# Side-chain replacements in a nanobody designed against bleomycin resistance protein

The starting design was a 114-residue nanobody, modelled with its three complementarity-determining regions (CDRs) lying against a set of β-strands in a bacterial bleomycin resistance protein.

Target sequence: MTETFTAVPILRIFDEATALAFYRDFLGFVIDWRHQTGDQGPVYLQISRNGMRLHLTGHHGDCTPGSTVFVAATGLAAYHADLTAKDYPFNRPGLEPAPWGGMVMEVTDPFANRLRFWEEETQK

Starting nanobody: DVQLQESGGGLVQAGGSLRLSCAASGSISSFFLLGWWRQAPGKEREFVARINNEGDIELADSVKGRFTISIDSAENTLALQMNRLKPEDTAVYYCFAENFLQYWGQGTQVTVSS

A model of the two together, with the target as the first chain:
Amino acid sequence: MTETFTAVPILRIFDEATALAFYRDFLGFVIDWRHQTGDQGPVYLQISRNGMRLHLTGHHGDCTPGSTVFVAATGLAAYHADLTAKDYPFNRPGLEPAPWGGMVMEVTDPFANRLRFWEEETQK
Amino acid sequence: DVQLQESGGGLVQAGGSLRLSCAASGSISSFFLLGWWRQAPGKEREFVARINNEGDIELADSVKGRFTISIDSAENTLALQMNRLKPEDTAVYYCFAENFLQYWGQGTQVTVSS
Repeated sequence: MTETFTAVPILRIFDEATALAFYRDFLGFVIDWRHQTGDQGPVYLQISRNGMRLHLTGHHGDCTPGSTVFVAATGLAAYHADLTAKDYPFNRPGLEPAPWGGMVMEVTDPFANRLRFWEEETQK
Repeated sequence: DVQLQESGGGLVQAGGSLRLSCAASGSISSFFLLGWWRQAPGKEREFVARINNEGDIELADSVKGRFTISIDSAENTLALQMNRLKPEDTAVYYCFAENFLQYWGQGTQVTVSS
């Protein structure tokens, strides 16, 4: 029958508190579930927002740091405005026209991972 | 494959209580996230309550103080205790379970008459 695949990006993090300040407190993701190896070992967690799921891993073998995730989006201007209104000192993203059309907002986390949000231009 | 079956729905007067149960075909303790969502006619499915593998519980603001989510490991069920029900709580209630895949029950109707 027809194959069904769902991808969930895994991003490398090096400090859980720092990651949650960025993903949960700034970007507005929620923590879905969390695993930790022992009491002080690496964490592995799922975060989500509006249907987008990401995994954050403290395990050195899961992935290399500095990954980029492309995110097709709607309502990007409103989301950008929400982020800009927050009084928190992260790398604040711009909202810029893309050379290929539409609008782009790229955010960089404290570990050099990037989320590249893109919204297609609404046709008149 | 994982199957979820809700029970306990029905008709109740405003101010009343209902207890929903969700039975899983596999061990319910194997899921990282368990919860309840609901859908009223003409509306999108909305979050009600969830509990994760660390015991963290979240409730939608509209049900806080009235609804309680719990796991009965002995019965292998997820439960939703709904107290002080309002007509606005009328909806089909869906059991939700997640490991690396997401599973939904078929839903059970809850109707709250004024």

Residues are numbered sequentially along each chain, without an antibody numbering scheme. All structures and binding effects described here were model predictions, and experiments might show otherwise.

The nanobody's CDR2 followed a target strand. R50 formed a salt bridge with target D32 and a hydrogen bond to the backbone of target I31, while N52 and N53 bonded to the backbone of target D32 and R34, respectively. N53 also bonded to target H35, and E54 paired with the charge of target R34. In CDR1, F32 rested against target W33 and H35, and L33 against target D32. In CDR3, E98 engaged target Q46 and R53, and F100 lay against target W33 and H55.

Each candidate was made from, and compared with, the parent sequence, meaning the highest-ranked design up to that point.

## N99W

The replacement N99W in CDR3 ranked lower than the parent sequence. The asparagine had only grazed target W33, yet with tryptophan the nanobody could not be placed reliably on the target. So slight a contact did not explain the result, although the loop may have accommodated the large ring poorly.

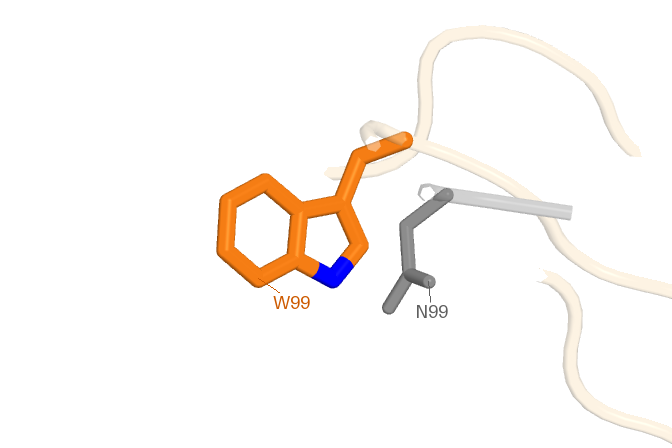
N99W is shown with the old side chain in gray and the new in orange; target residues, blue in the close-ups, were too distant to be drawn here. In every panel, a dashed line is a polar contact in that particular model; the text goes by what most predictions agree on, which may be fewer bonds.

## F32Y, L33M and E98D

Together, F32Y, L33M and E98D were expected to give a weaker binder. They added a hydroxyl to the ring beside target W33 and H35, put a more flexible chain beside target D32, and shortened the acid that had reached target Q46 and R53. No dependable binding geometry emerged, and the loss could not be assigned to any one replacement.

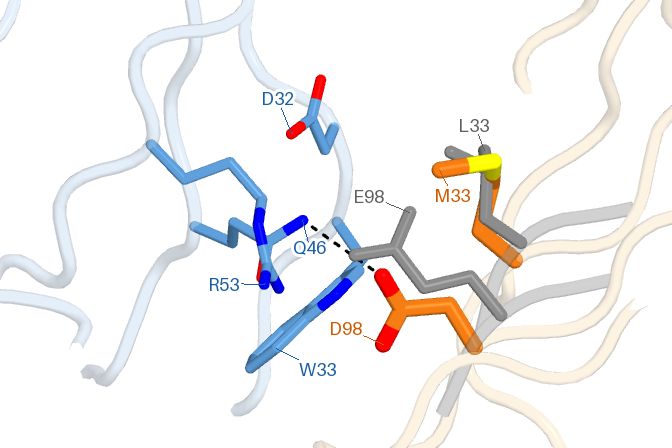
E98D and L33M are shown with target D32, W33, Q46 and R53.

## N53D

The N53D candidate ranked lower. Asparagine had hydrogen-bonded to target H35 and the backbone of target R34, whereas the aspartate version had no well-defined position on the target. Aspartate has nearly the same shape but carries a charge and lacks the amide's hydrogen-bond donor, which suggested that shape alone was insufficient here.

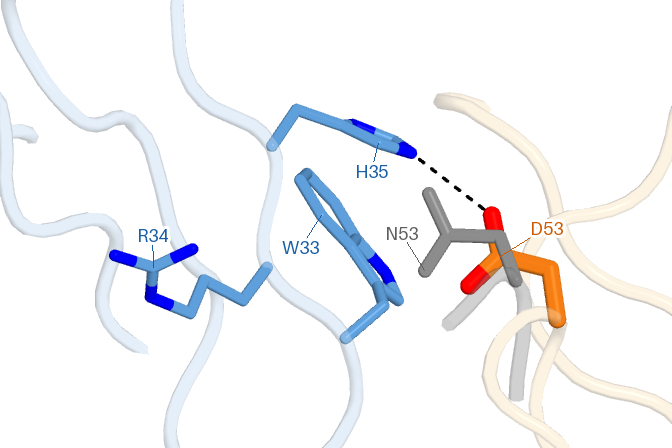
N53D is shown beside target W33, R34 and H35.

## N52S

With N52S, the nanobody was expected to be a much weaker binder. N52 had bonded to the backbone of target D32 and leaned against target W33; after the replacement, the arrangement of the complex was uncertain. Serine can also form hydrogen bonds, but it was probably too short to reach the strand.

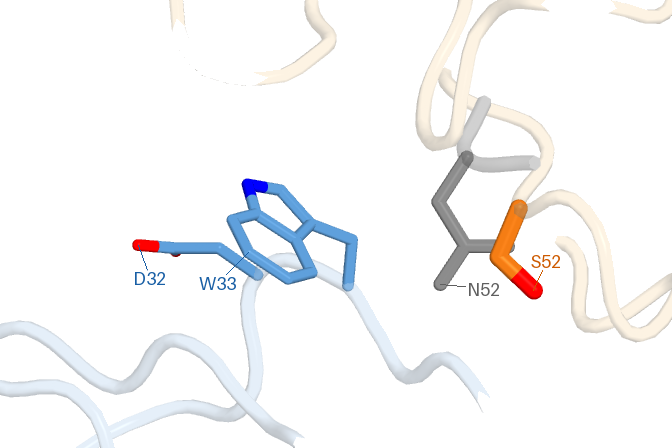
N52S is shown with target D32 and W33.

## L33G, R50K and N53G

The combination of L33G, R50K and N53G ranked far lower and yielded no reliable complex. The glycines removed side chains that had met target D32, R34 and H35. Lysine kept the positive charge of R50, but lacked the broad guanidinium group suited to engaging target D32 and the I31 backbone together. Any of these changes could have contributed.

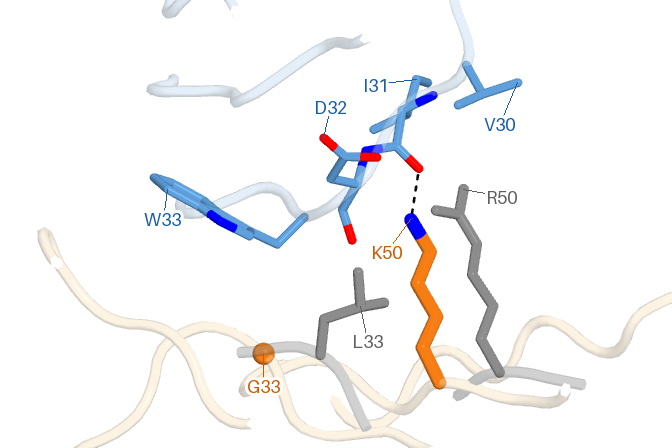
R50K and L33G are shown along target V30, I31, D32 and W33.

## E98D, F100W and L101A

A candidate carrying E98D, F100W and L101A ranked higher and became the parent sequence. D98 kept the hydrogen bond to target Q46 and gave up the salt bridge to target R53, but now touched and hydrogen-bonded to target W33. W100 lay against target W33 and Y44, where phenylalanine had met W33 and H55. Position 101 made no lasting contact in either form, and elsewhere E54 lost its salt bridge to target R34.

A closer fit around the target's aromatic side chains may have outweighed the lost charge pairs, although the three replacements' contributions could not be separated.

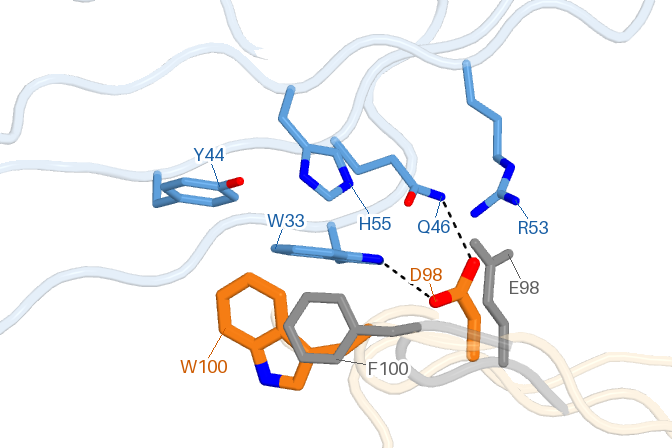
E98D and F100W are shown among target W33, Y44, Q46, R53 and H55.

## F31L

F31L in CDR1 was expected to produce a stronger binder and was carried forward. Neither side chain contacted the target consistently, so the effect was presumably indirect, perhaps through the way the loops settled. N52 moved its backbone hydrogen bond from target D32 to I31. D98 gained a salt bridge to target R53, while also coming near the like charge of target D32.

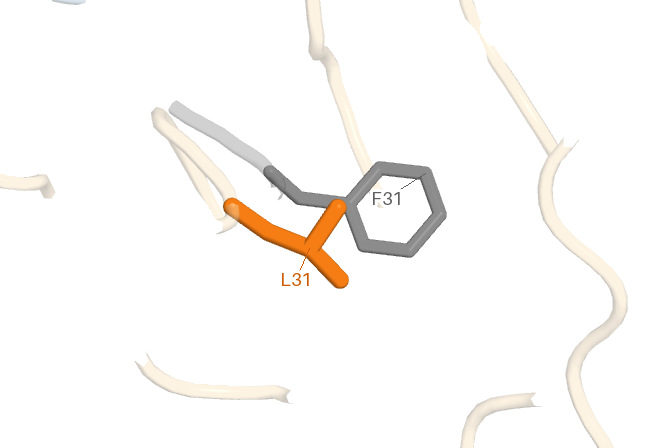
F31L is shown alone, with no target residue near enough to be drawn.

## N99W in the updated parent sequence

In this background, N99W ranked far lower and was discarded. Neither asparagine nor tryptophan held a steady contact with the target, leaving the result unexplained by the interface. Its poor showing in two backgrounds suggested a constraint within CDR3 itself.

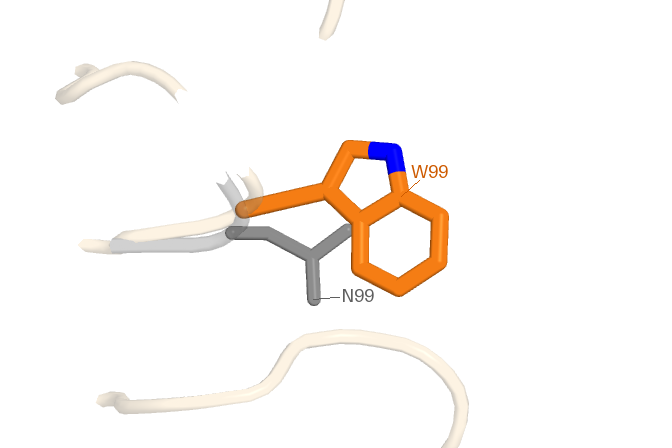
N99W is shown without target residues, as none lay close enough.

## N52L and D98Y

Pairing N52L with D98Y gave a candidate expected to be a much weaker binder, with no trustworthy placement on the target. Leucine had no polar group to reproduce the bond from N52 to the backbone of target I31. Tyrosine put a large neutral ring where a small acid had engaged target W33, Q46 and R53. Either change might have been disruptive.

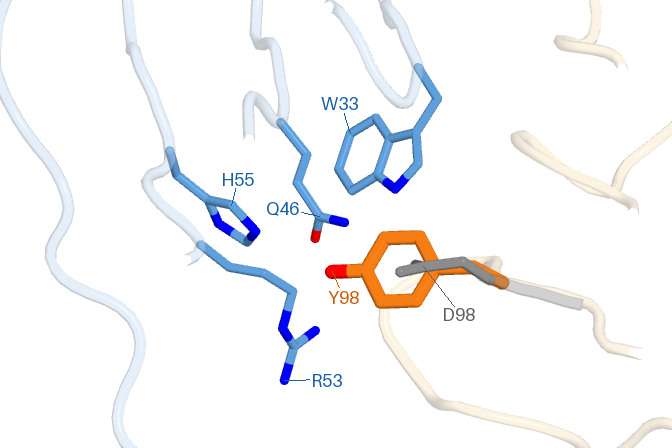
D98Y is shown with target W33, Q46, R53 and H55, with the candidate laid onto the parent's pose.

## N52T

On its own, N52T ranked lower. The hydrogen bond to the backbone of target I31 gave way to marginal contact with target I31 and D32, and D98 lost its salt bridge to target R53. As with serine, a short hydroxyl side chain appeared to be a poor substitute for the longer amide.

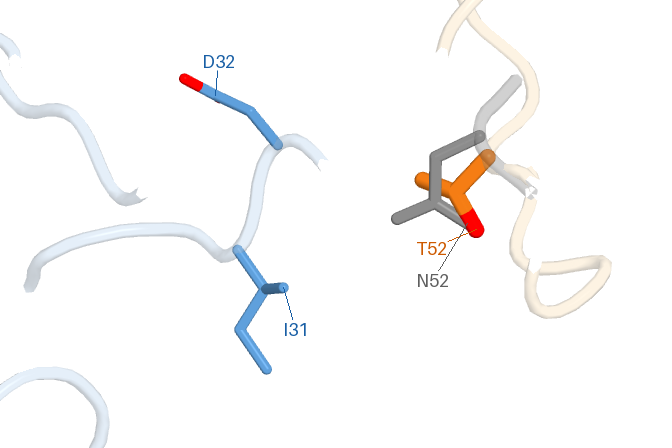
N52T is shown next to target I31 and D32.

## R50S, N52R and N53G

The CDR2 replacements R50S, N52R and N53G together ranked far below the parent sequence. They exchanged the side chains that had bonded to the target backbone at I31 and R34 and paired with target D32, and the resulting complex was poorly defined. An arginine at position 52 preserved the loop's net charge but apparently could not make up for these changes.

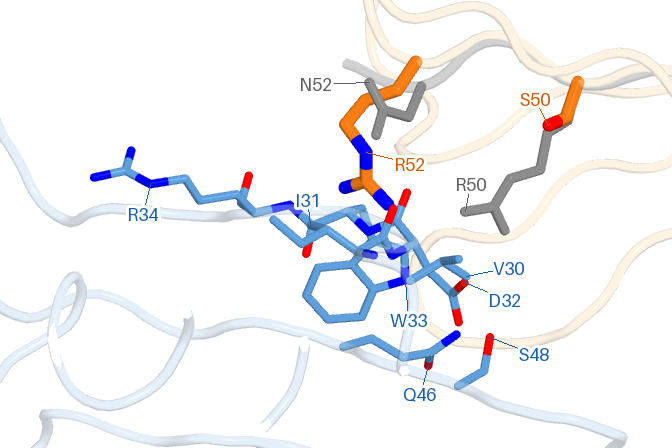
R50S and N52R are superimposed on the parent's pose, beside target V30 to R34, Q46 and S48.

## F32Y and N52S

A weaker binder was expected from F32Y with N52S. Tyrosine retained the contacts of phenylalanine with target W33 and H35, whereas serine lost the backbone bond to target I31 and only brushed target D32. This pattern and the earlier result for N52S alone pointed to serine as the likelier cause, without showing that tyrosine was harmless.

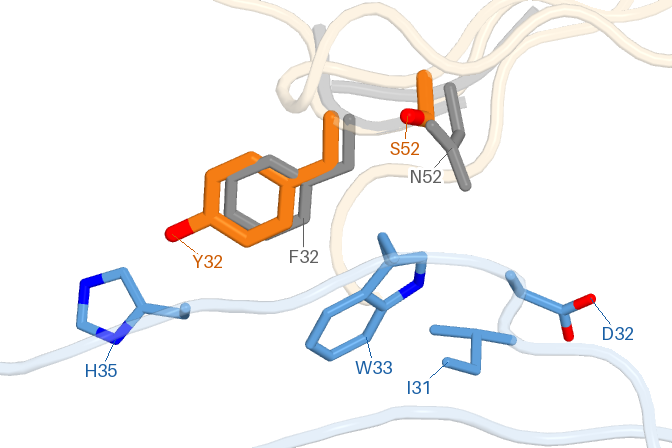
F32Y and N52S are shown with target I31, D32, W33 and H35.

## R50E

The charge reversal R50E ranked far lower. Arginine had supplied both a salt bridge to target D32 and a hydrogen bond to the backbone of target I31, while glutamate maintained no contact at all. Its carboxylate could not donate a hydrogen bond and was probably repelled by the target's aspartate.

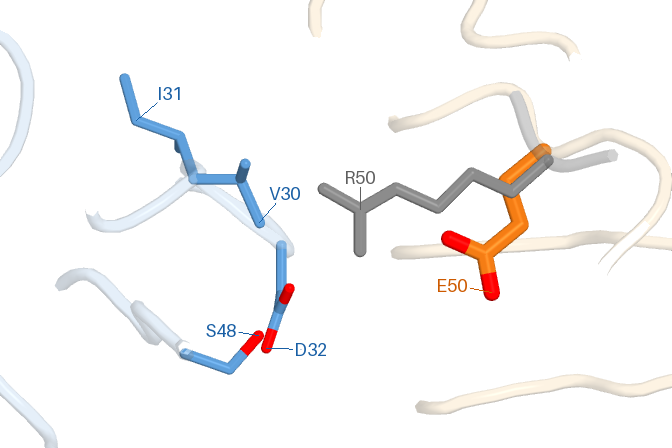
R50E is shown with target V30, I31, D32 and S48.

## L33M and W100F

The candidate with L33M and W100F was expected to be a much weaker binder. Both positions kept their neighbours, with methionine also reaching target W33 and phenylalanine also reaching target H55. Elsewhere, however, N52 lost its bond to the backbone of target I31, and D98 lost its salt bridge to target R53 along with its unfavorable proximity to target D32. The wider packing seemingly did not compensate for the disturbed polar contacts.

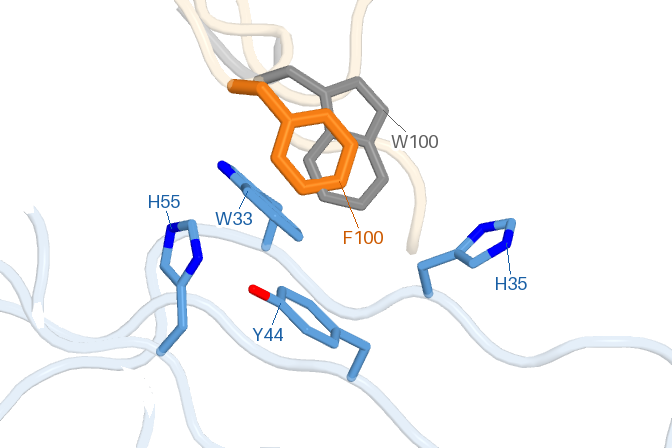
W100F is shown among target W33, H35, Y44 and H55.

## F32L, N53W and D98S

Introducing F32L, N53W and D98S produced a far lower ranking and no credible binding geometry. Leucine replaced the ring against target W33 and H35, tryptophan replaced the amide bonded to the backbone of target R34, and serine removed the charge facing target R53. With all three loops altered, the cause could not be localized.

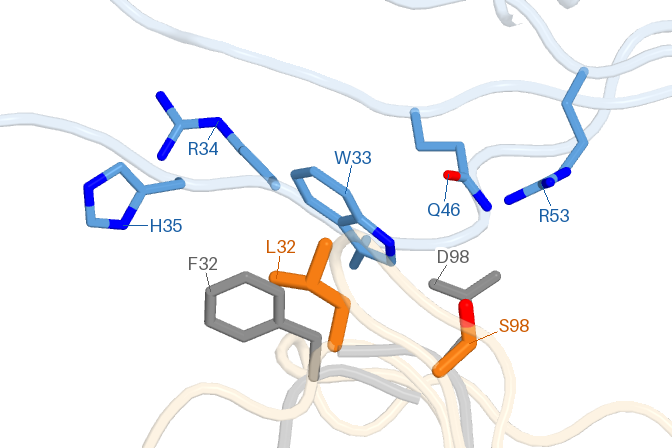
D98S and F32L are overlaid on the parent's pose, with target W33, R34, H35, Q46 and R53.

## L33Y, N52D and Q102T

L33Y, N52D and Q102T jointly ranked far lower, and the nanobody's position became uncertain. In the parent sequence, L33 had touched target D32, N52 had bonded to the backbone of target I31, and Q102 had rested against target R53. An acid at position 52 may have been repelled by target D32, although crowding by tyrosine or the shorter reach of threonine could also have mattered.

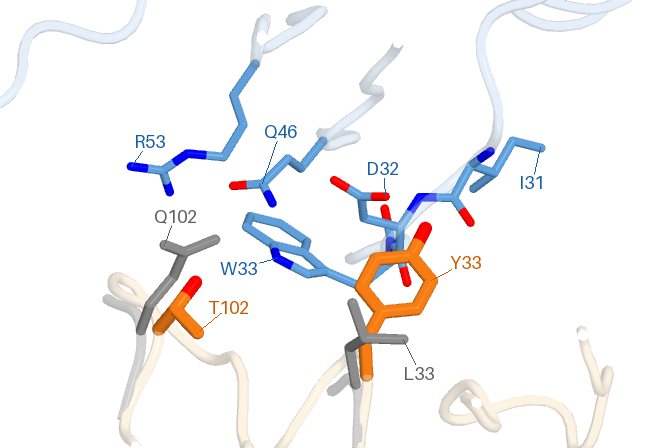
L33Y and Q102T are placed in the parent's pose, near target I31, D32, W33, Q46 and R53.

## W100Y

W100Y was expected to make the nanobody a weaker binder. Tyrosine stayed against target W33 but met target H55 in place of Y44. N52 also lost its backbone bond to target I31, and D98 its packing against target W33. This single replacement suggested that the larger indole filled the aromatic site better and helped to position the rest of the interface.

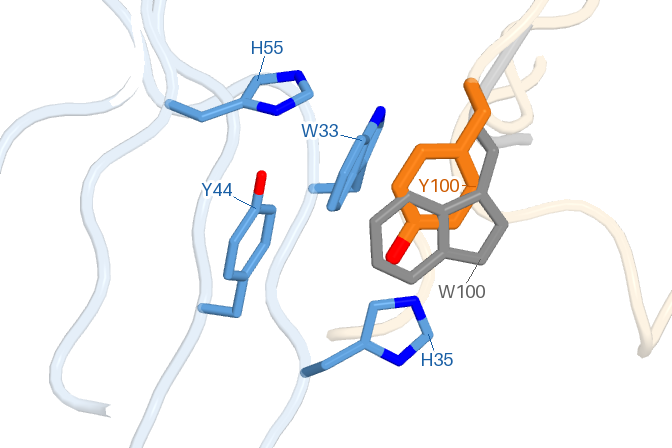
W100Y is shown with target W33, H35, Y44 and H55.

## E58F and W100F

Combined, E58F and W100F ranked far lower. E58 had only skimmed target V30, and phenylalanine there found no stable partner. F100 still met target W33 and Y44, but R50 lost its backbone bond to target I31, and D98 no longer lay close to target D32. Both candidates that restored F100 thus lost a CDR2 backbone bond, consistent with a preference for tryptophan, though neither tested W100F alone.

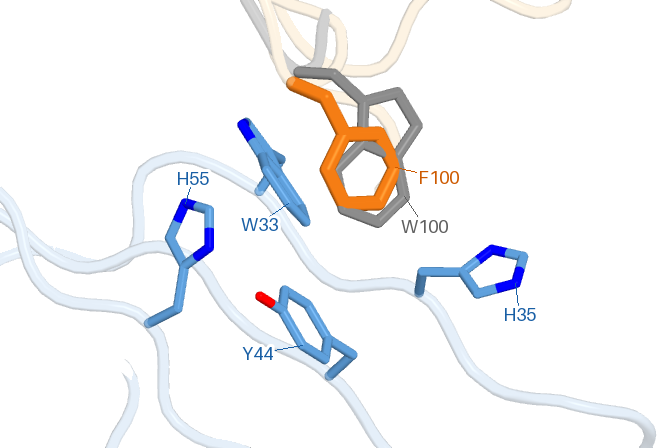
W100F is shown beside target W33, H35, Y44 and H55.

## F32G and E54Q

The candidate with F32G and E54Q ranked higher, and both replacements were kept. Glycine gave up the ring's packing against target W33 and H35, retaining only faint contact with target D32 and W33. Glutamine lay against target R34 as glutamate had. Elsewhere, N53 gained contact with target W33 and W100 with target H55, while D98 lost its packing against target W33 but kept the hydrogen bond.

Removing the ring may have let neighbouring residues settle closer, and the charge at position 54 may have been dispensable because its salt bridge had already gone. Neither replacement was tested separately.

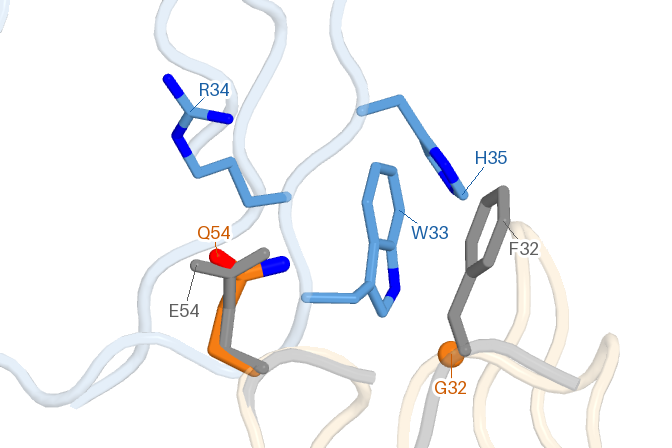
F32G and E54Q are shown with target W33, R34 and H35.

## The resulting design

This last candidate was the best overall and ranked far higher than the starting design, with a confidently predicted interface. It carried F31L, F32G, E54Q, E98D, F100W and L101A.

Final nanobody: DVQLQESGGGLVQAGGSLRLSCAASGSISSLGLLGWWRQAPGKEREFVARINNQGDIELADSVKGRFTISIDSAENTLALQMNRLKPEDTAVYYCFADNWAQYWGQGTQVTVSS

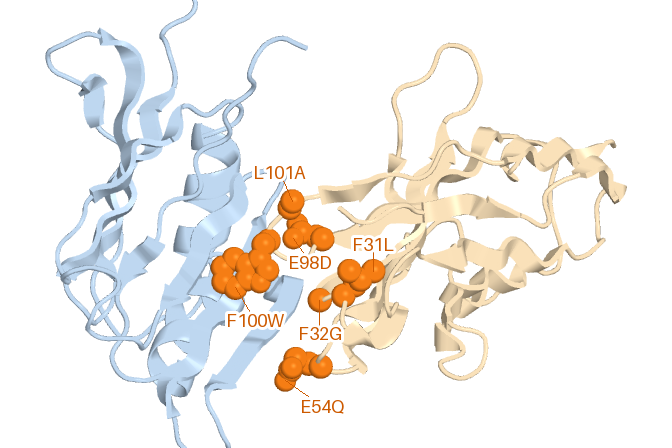
The whole final complex is shown with the target in pale blue, the nanobody in pale orange, and side chains that differ from the start as orange spheres.

## What the predictions favored against this target

The predictions favored a binder that hydrogen-bonded to the target backbone from I31 to R34. This called for arginine at binder position 50, which also complemented target D32, and asparagines at 52 and 53. Single replacements at each of these positions lowered the ranking.

Around target W33, the preferred designs placed tryptophan at binder position 100, which also met target Y44 and H55 in the final complex, and a short acid at 98 that engaged target W33, Q46 and R53. Binder L33, Q54 and Q102 added packing against target D32, R34 and R53, respectively, although these positions and 98 were only varied in combinations. In CDR1, leucine was favored over phenylalanine at 31, and an aromatic ring at 32 was dispensable alongside E54Q.

The predictions argued against acids at binder positions 50 and 53, short hydroxyl side chains at 52, tryptophan at 99 and smaller rings at 100. Overall, they favored close aromatic packing around target W33, provided that CDR2 kept its hydrogen bonds to the target backbone.